User: The target is 2-oxo-4-hydroxy-4-carboxy-5-ureidoimidazoline decarboxylase from Sporolactobacillus laevolacticus.

Target sequence: MKLETLNAAATEKFVQLLDGIFEHSPWIVAETAKLKPFSSVDELFGAMESVVTSATHEQKATLINAHPRLGSAGKMTKNSTGEQQGAGLRNLEEEEAAAFSELNAEYEKTFDFPFIMAVRGKTKSEIYAVMKTRLSNAKKDEFETAIEEILQIAHFRLDDLLQAGDK

Starting nanobody, numbered sequentially: QVQLVESGGGLVQPGGSLRLSCVASGFTVSSYDMNWFRQAPGKEREFVAGVFSRGGLKYYADSVKGRFTVSRDDAKNTVYLQMNSLKPEDTGVYYCKRDPSSSYGELWGQGTQVTVSS

The two are predicted to dock like this:
């Protein structure tokens, strides 16, 4: 998709075209649409980032809780499925799946929200090590880390969407 | 040109130590999550250790935790792996990896051989 297409779109179409950038959170792209036009992909992402970082704690918590658990067999969006497949998280061995399930449960018990990580280009052993390490973080710091990871996920998805239309 | 160059590998006895270096060119290491992987003959590459770009949080595979230390020297644009209490199981080619960012794909070095044997 070309950036010019997004700049030319009315708000409803803009939101539709950017569906799936943020998990079940169309309000982010709706607010971003008010900041058109964008001169670059970086400017567009910066506007999205500003919307998210300026949101209330409740809005941020809702955004975090909209994400699927890593290594789960549960329902998720097409984008989340592809990302986890690329990291090997959809075809875990039984012992690996149990280890990820245990860490997810412990993380959610500790922090009261799901573990979020941008997994593109990462291996399952790397992801596992990061999960274990982040369990030791303060809850406030971990909440901010989750938001930063969501923004990284969104940035990857946005680049993919706009590169597919580039040329 | 963007690249990673590992060095510091060699032959060492069990219980010995080595320090690996990964020098980056064409980008700033502190802007990326940086990792060490290793590959023994006939095995898949496996994660060893890494350091987050933001905050510098360090993370390790269970098999090396307490024996290896990853670090980053931003002034030298270099990532290090200090390997202590080496075991024959640590033998392999050690690779430096820059994890992908939104703007750039992943990058691998060419690797440095570490051999732990009596």
């Amino acid at each position: 998709m070309k950036l010019e297409t997004l700049n030319a779109a009315a708000t409803e179409k803009f939101v539709q075209l950017l569906d799936g950038i943020f998990e079940h959170s169309p309000w982010i792209v709706a607010e971003t649409a008010k900041l058109k036009p964008f001169s670059s992909v970086d400017e567009l992402f910066g506007a999205m980032e500003s919307v998210v970082t300026s949101a209330t704690h409740e809005q941020k918590a809702t955004l975090i809780n909209a994400h699927p658990r890593l290594g789960s067999a549960g329902k998720m969006t097409k984008n989340s499925t592809g990302e986890q497949q690329g990291a090997g998280l959809r075809n875990l061995e039984e012992e690996e799946a149990a280890a990820f399930s245990e860490l997810n449960a412990e993380y959610e018990k500790t922090f009261d929200f799901p573990f979020i990580m941008a997994v593109r280009g990462k291996t399952k052993s790397e992801i596992y090590a990061v999960m274990k390490t982040r369990l030791s973080n303060a809850k406030k710091d971990e909440f901010e880390t989750a938001i930063e990871e969501i923004l990284q996920i969104a940035h990857f998805r946005l680049d993919d969407l706009l590169q597919a239309g580039d040329k | 040109q963007v690249q990673l160059v590992e060095s510091g590998g060699g032959l060492v006895q069990p219980g010995g130590s080595l320090r690996l270096s990964c020098v980056a060119s064409g980008f700033t290491v502190s802007s990326y999550d940086m990792n060490w992987f290793r590959q023994a003959p006939g095995k898949e590459r496996e994660f060893v250790a890494g350091v987050f770009s933001r905050g510098g949080l360090k993370y390790y595979a269970d098999s090396v935790k307490g024996r290896f230390t990853v670090s980053r020297d931003d002034a030298k644009n270099t990532v290090y792996l200090q390997m202590n209490s080496l075991k024959p199981e640590d033998t392999g080619v050690y690779y430096c990896k820059r994890d992908p960012s939104s703007s750039y794909g992943e990058l691998w070095g060419q690797g440095t051989q570490v051999t732990v044997s009596s």

All structures and outcomes here are computed predictions, unchecked by experiment.

For the first trial, can I order N35W with Y59R without worrying about losing binding?

Reply: No, predicted binding drops sharply. The binder's N35 hydrogen-bonds to target E126, and its Y59 rests against target V130 and T133. The variant cannot be placed reliably, so its contacts are unknown. Added bulk at 35 or charge at 59 could be responsible.

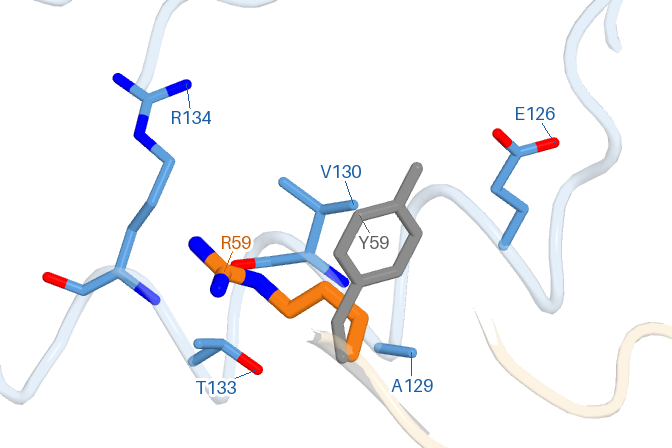
Y59R overlaid on the earlier pose near target V130 and T133, with the old side chain gray, the new one orange and target residues blue. Only one of the repeated predictions is pictured each time, with dashes for its possible hydrogen bonds; a bond that most other predictions lack is treated as absent in the text.

User: Is binding preserved, improved or reduced following K97Q with S102I?

Reply: Greatly reduced, the prediction says. In the binder's CDR3, K97 hydrogen-bonds to the backbone of target G121, and S102 to target H155. Glutamine is shorter than lysine, and isoleucine lacks serine's hydroxyl, but no dependable structure emerges to show which matters.

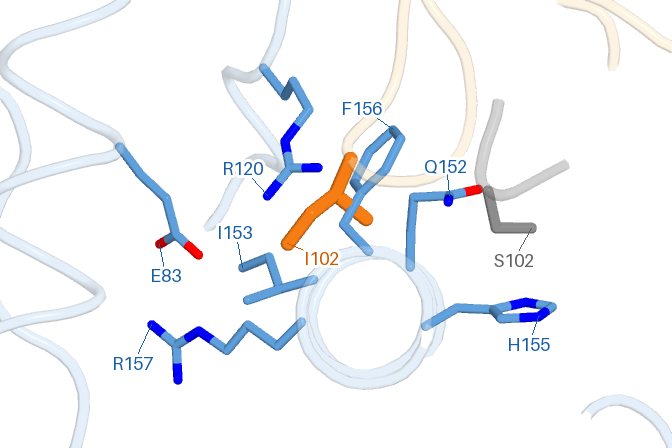
S102I overlaid on the earlier pose near target Q152, H155 and F156.

User: Would you classify S102K as affinity-enhancing, affinity-reducing or neutral?

Reply: Affinity-enhancing in the model, so it becomes the incumbent. Lysine gives up serine's hydrogen bond to target H155 but still lies against that residue, and its backbone bonds to target Q152. The binder's S101 and S103 gain hydrogen bonds to target Q152 and D159, suggesting that the loop sits better along this helix.

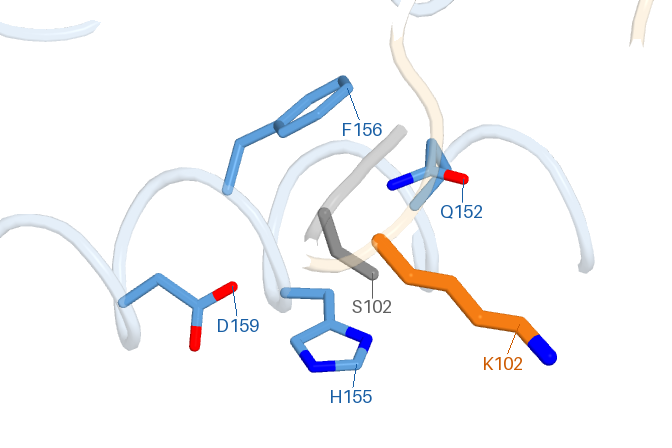
S102K beside target Q152, H155, F156 and D159.

User: Where does D99S with S101V land relative to the incumbent?

Reply: Below it in predicted binding. The binder's D99 forms a salt bridge with target K122, which serine hardly reaches. Valine cannot keep S101's hydrogen bond to target Q152, and the bonds from binder K102 and S103 also disappear. Either substitution could account for the decline.

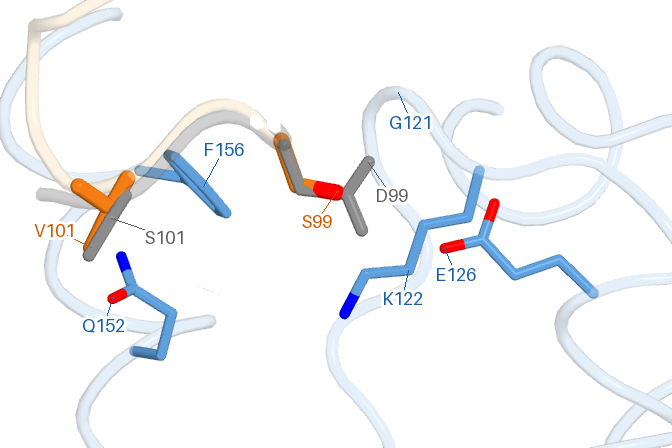
D99S and S101V near target K122, E126 and Q152.

User: Is S103Y favourable or unfavourable for binding?

Reply: Strongly unfavourable, by prediction. The binder's S103 hydrogen-bonds to target D159, whereas the tyrosine variant has no trustworthy placement. Both side chains carry a hydroxyl, so the likely problem is the ring's size and reach.

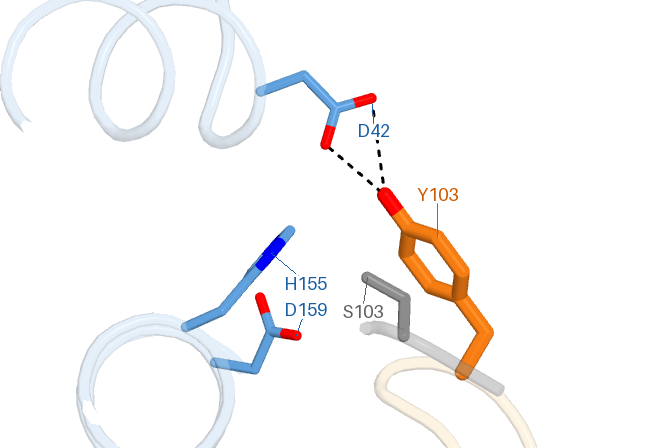
S103Y near target H155 and D159.

User: Can I order L57E with S101D and expect to keep binding?

Reply: No, binding is expected to fall. In CDR2, glutamate retains L57's contact with target T133. Aspartate at 101 loses the hydrogen bond to target Q152 and only brushes F156, while binder K102 also loses its bond to Q152. Loosening there is a plausible cause, though neither substitution is isolated.

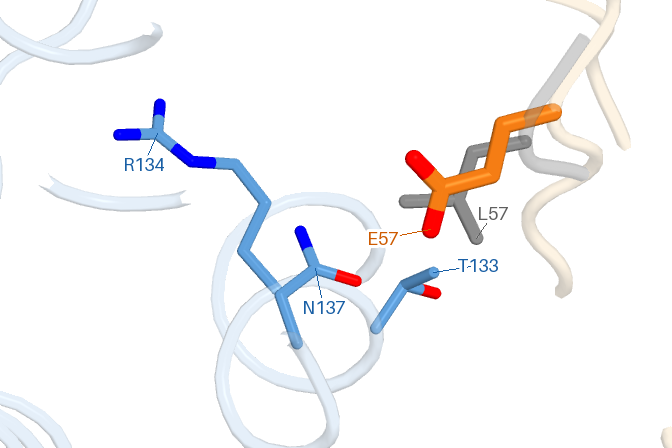
L57E near target T133, R134 and N137.

User: Does K102P preserve, improve or reduce binding?

Reply: It improves predicted binding and becomes the incumbent. Proline lies against target F156 as well as H155, and binder Y59 gains a hydrogen bond to target E126. The bonds from binder positions 101 and 102 to target Q152 are lost. A rigid ring that fits the aromatic pair may more than compensate.

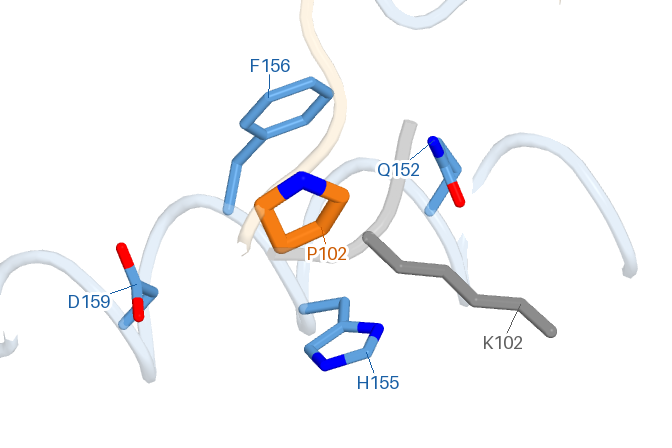
K102P beside target Q152, H155 and F156.

User: How would you classify the effect of F52S with Y104S on affinity?

Reply: Affinity-enhancing, as computed, and both substitutions carry forward. The binder's F52 in CDR2 touches target M117 and V130, while its Y104 has no lasting partner. Neither serine makes a stable target contact, and binder P100 loses contact with target R120. The contacts do not explain the gain, and neither substitution can be credited alone.

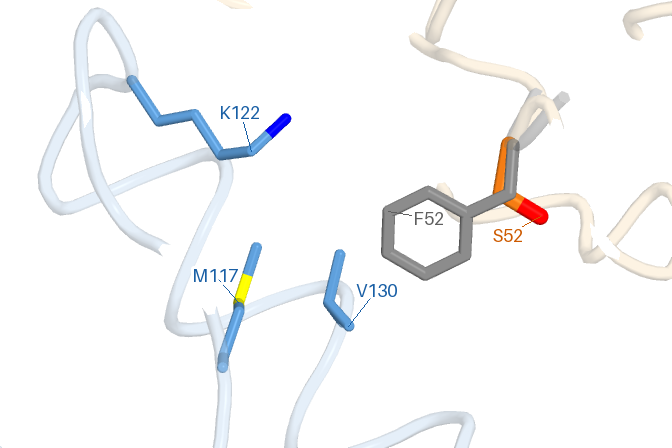
F52S near target M117, K122 and V130.

User: Where does S101Q land against the incumbent?

Reply: Above it in the predictions, making it the new incumbent. The binder's S101 now only grazes target F156, whereas the longer glutamine reaches target Q152 and hydrogen-bonds to it. Binder P102 trades contact with Q152 for target D159, and the backbone of binder S103 bonds to D159 too. The extra reach seems to secure the loop.

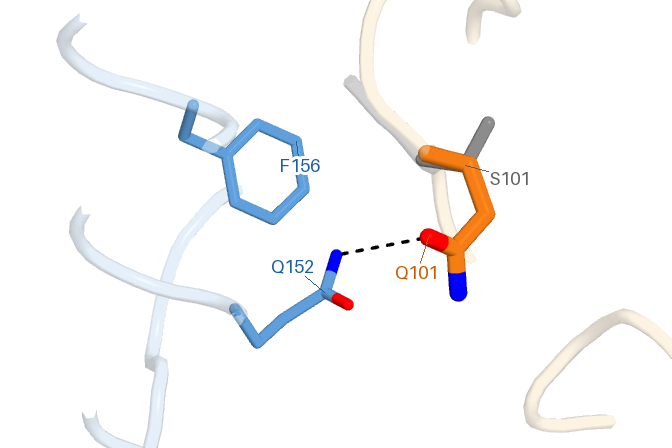
S101Q beside target Q152 and F156.

User: Is P102T favourable or unfavourable?

Reply: Unfavourable for modelled binding. The binder's proline nestles against target H155, F156 and D159, but threonine keeps only H155. Proline's shape and constrained backbone probably suit this surface better.

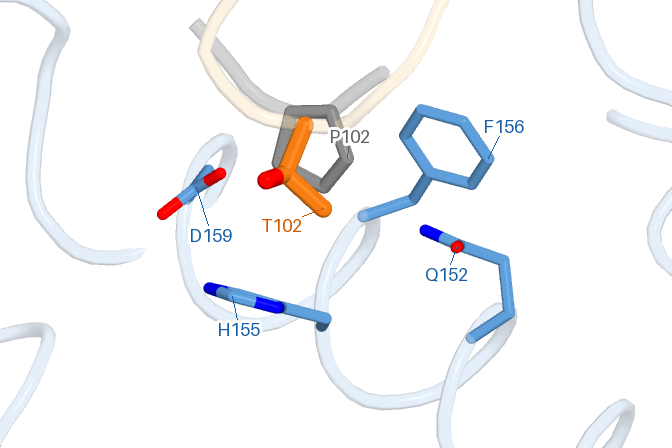
P102T beside target H155, F156 and D159.

User: Can I order Y59F without risking binding?

Reply: No, the prediction is weaker binding. The binder's Y59 covers target A129 and V130. Phenylalanine shifts to V130 and T133, and binder L57 loses contact with target R134. The hydroxyl has no evident hydrogen bond in the incumbent, but it may help position the ring.

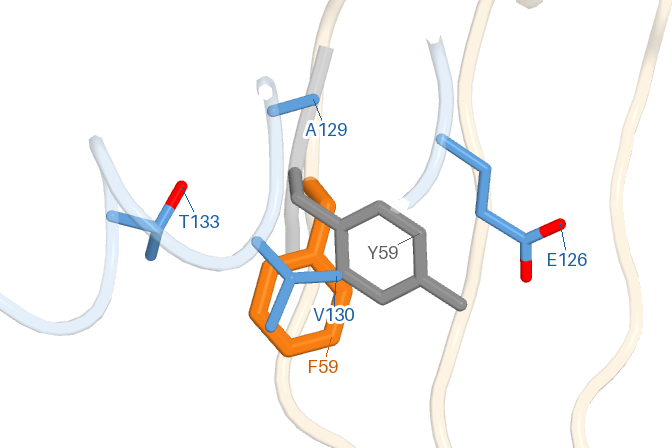
Y59F near target A129, V130 and T133.

User: Is binding preserved, improved or reduced after D33Q?

Reply: Reduced, according to the model. In CDR1, the binder's D33 forms a salt bridge with target K122. Neutral glutamine loses it and merely skims target E126. Binder L57 also slips from target T133 and R134, and new contacts elsewhere apparently fail to compensate.

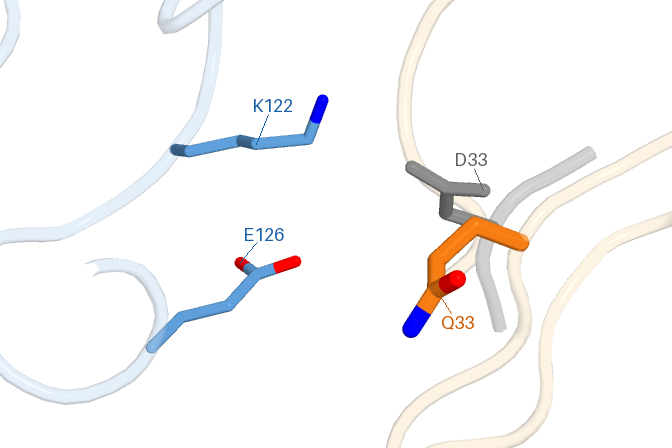
D33Q near target K122 and E126.

User: Is D99E affinity-enhancing, affinity-reducing or neutral?

Reply: Strongly affinity-reducing in the prediction. Glutamate still touches target K122 but loses aspartate's salt bridge, while staying near the like charge of target E126. Binder Q101 loses its bond to target Q152, and binder S103 its backbone bond to target D159. The extra methylene may push CDR3 out of position.

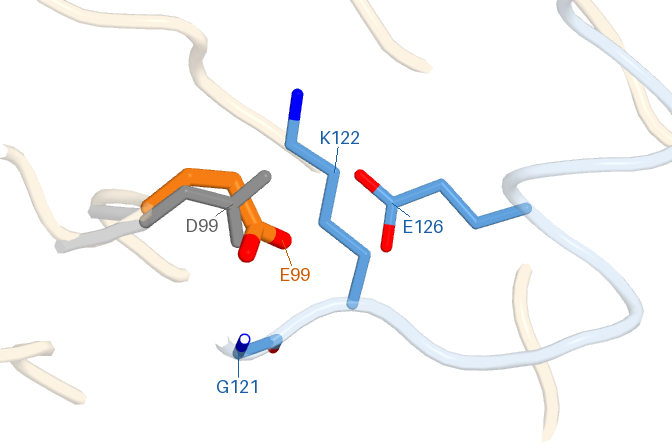
D99E near target G121, K122 and E126.

User: Where does P100A with P102G fall relative to the incumbent?

Reply: Far below it in computed binding. The binder's P100 sits against target R120 and G121, but alanine meets target F156 instead. Glycine scarcely touches P102's former partners, and binder Q101 loses its bond to target Q152. Removing both prolines probably loosens the loop, though their shares cannot be separated.

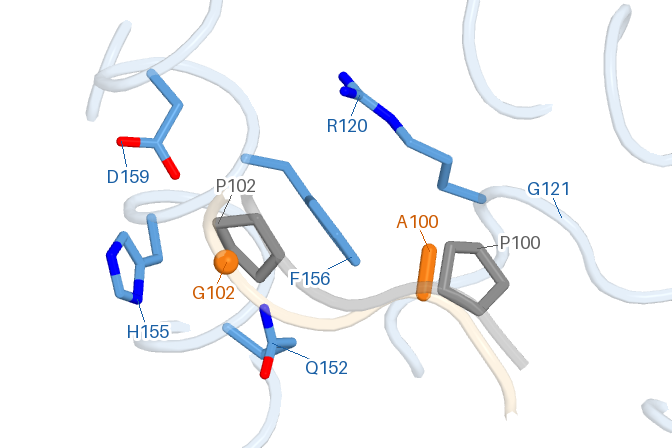
P100A and P102G near target R120, G121, H155 and F156.

User: Is K58S with P102L favourable or unfavourable?

Reply: It is predicted to be very unfavourable. Binder position 58 hardly meets target T133 with either side chain. Leucine at 102 keeps target H155 and gains a backbone bond to Q152, but loses F156 and D159. Binder Q101's bond and S103's backbone bond also go. That points toward P102L, without clearing K58S.

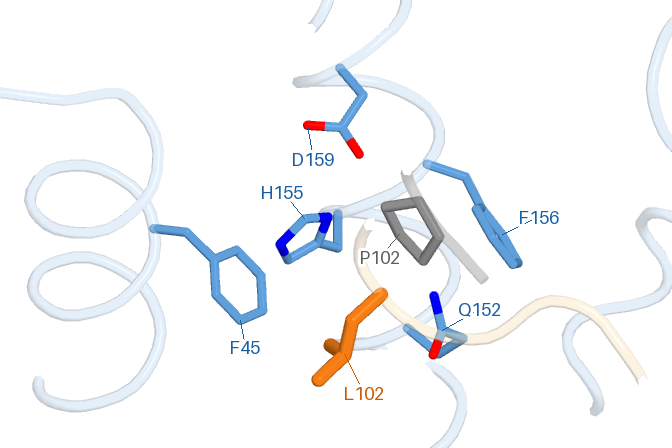
P102L near target Q152, H155, F156 and D159.

User: Can I order Q101T with P102Q without losing binding?

Reply: No, a large loss is predicted. Threonine drops the binder's Q101 bond to target Q152. Glutamine at 102 bonds to target Q152 and H155 and still touches F156, but loses proline's contact with D159, and binder S103 loses its backbone bond there. New hydrogen bonds apparently cannot replace the earlier fit, though either substitution may contribute.

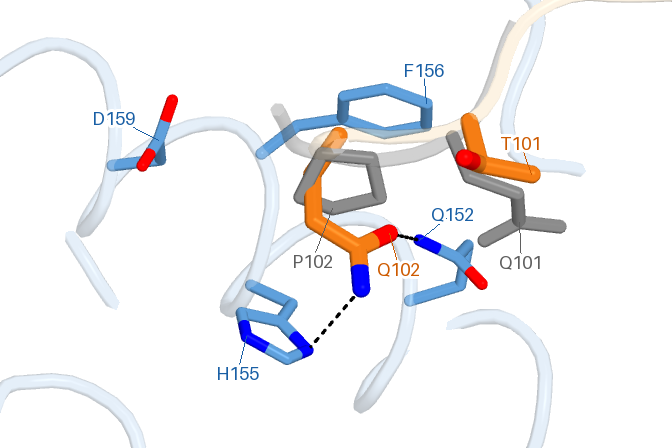
Q101T and P102Q near target Q152, H155, F156 and D159.

User: Does D33E preserve, improve or reduce binding?

Reply: It greatly reduces predicted binding. Glutamate keeps the salt bridge to target K122 but brings its charge close to target E126. Binder L57 loses target T133 and R134, and binder Y59 moves from target A129 toward T133. Together with D33Q, this suggests that both charge and short length matter.

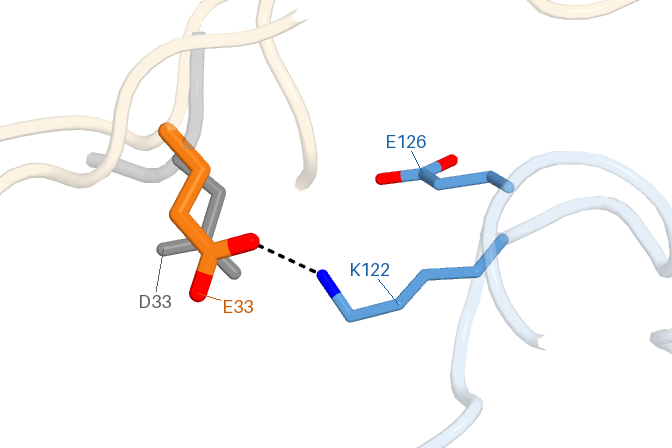
D33E near target K122 and E126.

User: Which design is best overall, and what does this target want from a binder?

Reply: The incumbent carries F52S, S101Q, S102P and Y104S. It ranks far above the start in predicted binding, with a confidently modelled interface.

Final sequence: QVQLVESGGGLVQPGGSLRLSCVASGFTVSSYDMNWFRQAPGKEREFVAGVSSRGGLKYYADSVKGRFTVSRDDAKNTVYLQMNSLKPEDTGVYYCKRDPQPSSGELWGQGTQVTVSS

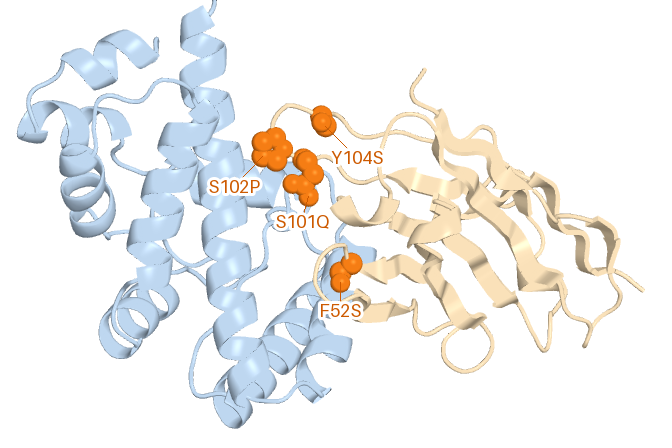
The final complex, with the target pale blue, the binder pale orange and side chains that differ from the start as orange spheres.

The predictions favor short acidic side chains at binder positions 33 and 99, pairing with target K122 beside the acidic E126. Along the target's Q152 to D159 stretch, they favor glutamine at 101 to reach Q152, proline at 102 against H155, F156 and D159, and a small serine at 103 bonding to D159. Tyrosine is preferred to phenylalanine at 59, over target A129 and V130. Serines at 52 and 104 are favored as a pair, for unclear reasons.

The binder's N35, L57, K97 and P100 also contact the target, but change only alongside other substitutions, so their individual importance is uncertain. Its F37 and F47 contacts, and the salt bridges from its R54 and D62 to target E148 and K132, remain untested.

The predictions argue against lengthening either aspartate, neutralizing D33, putting a bulky ring at 103 or replacing P102, even with a residue that offers new hydrogen bonds.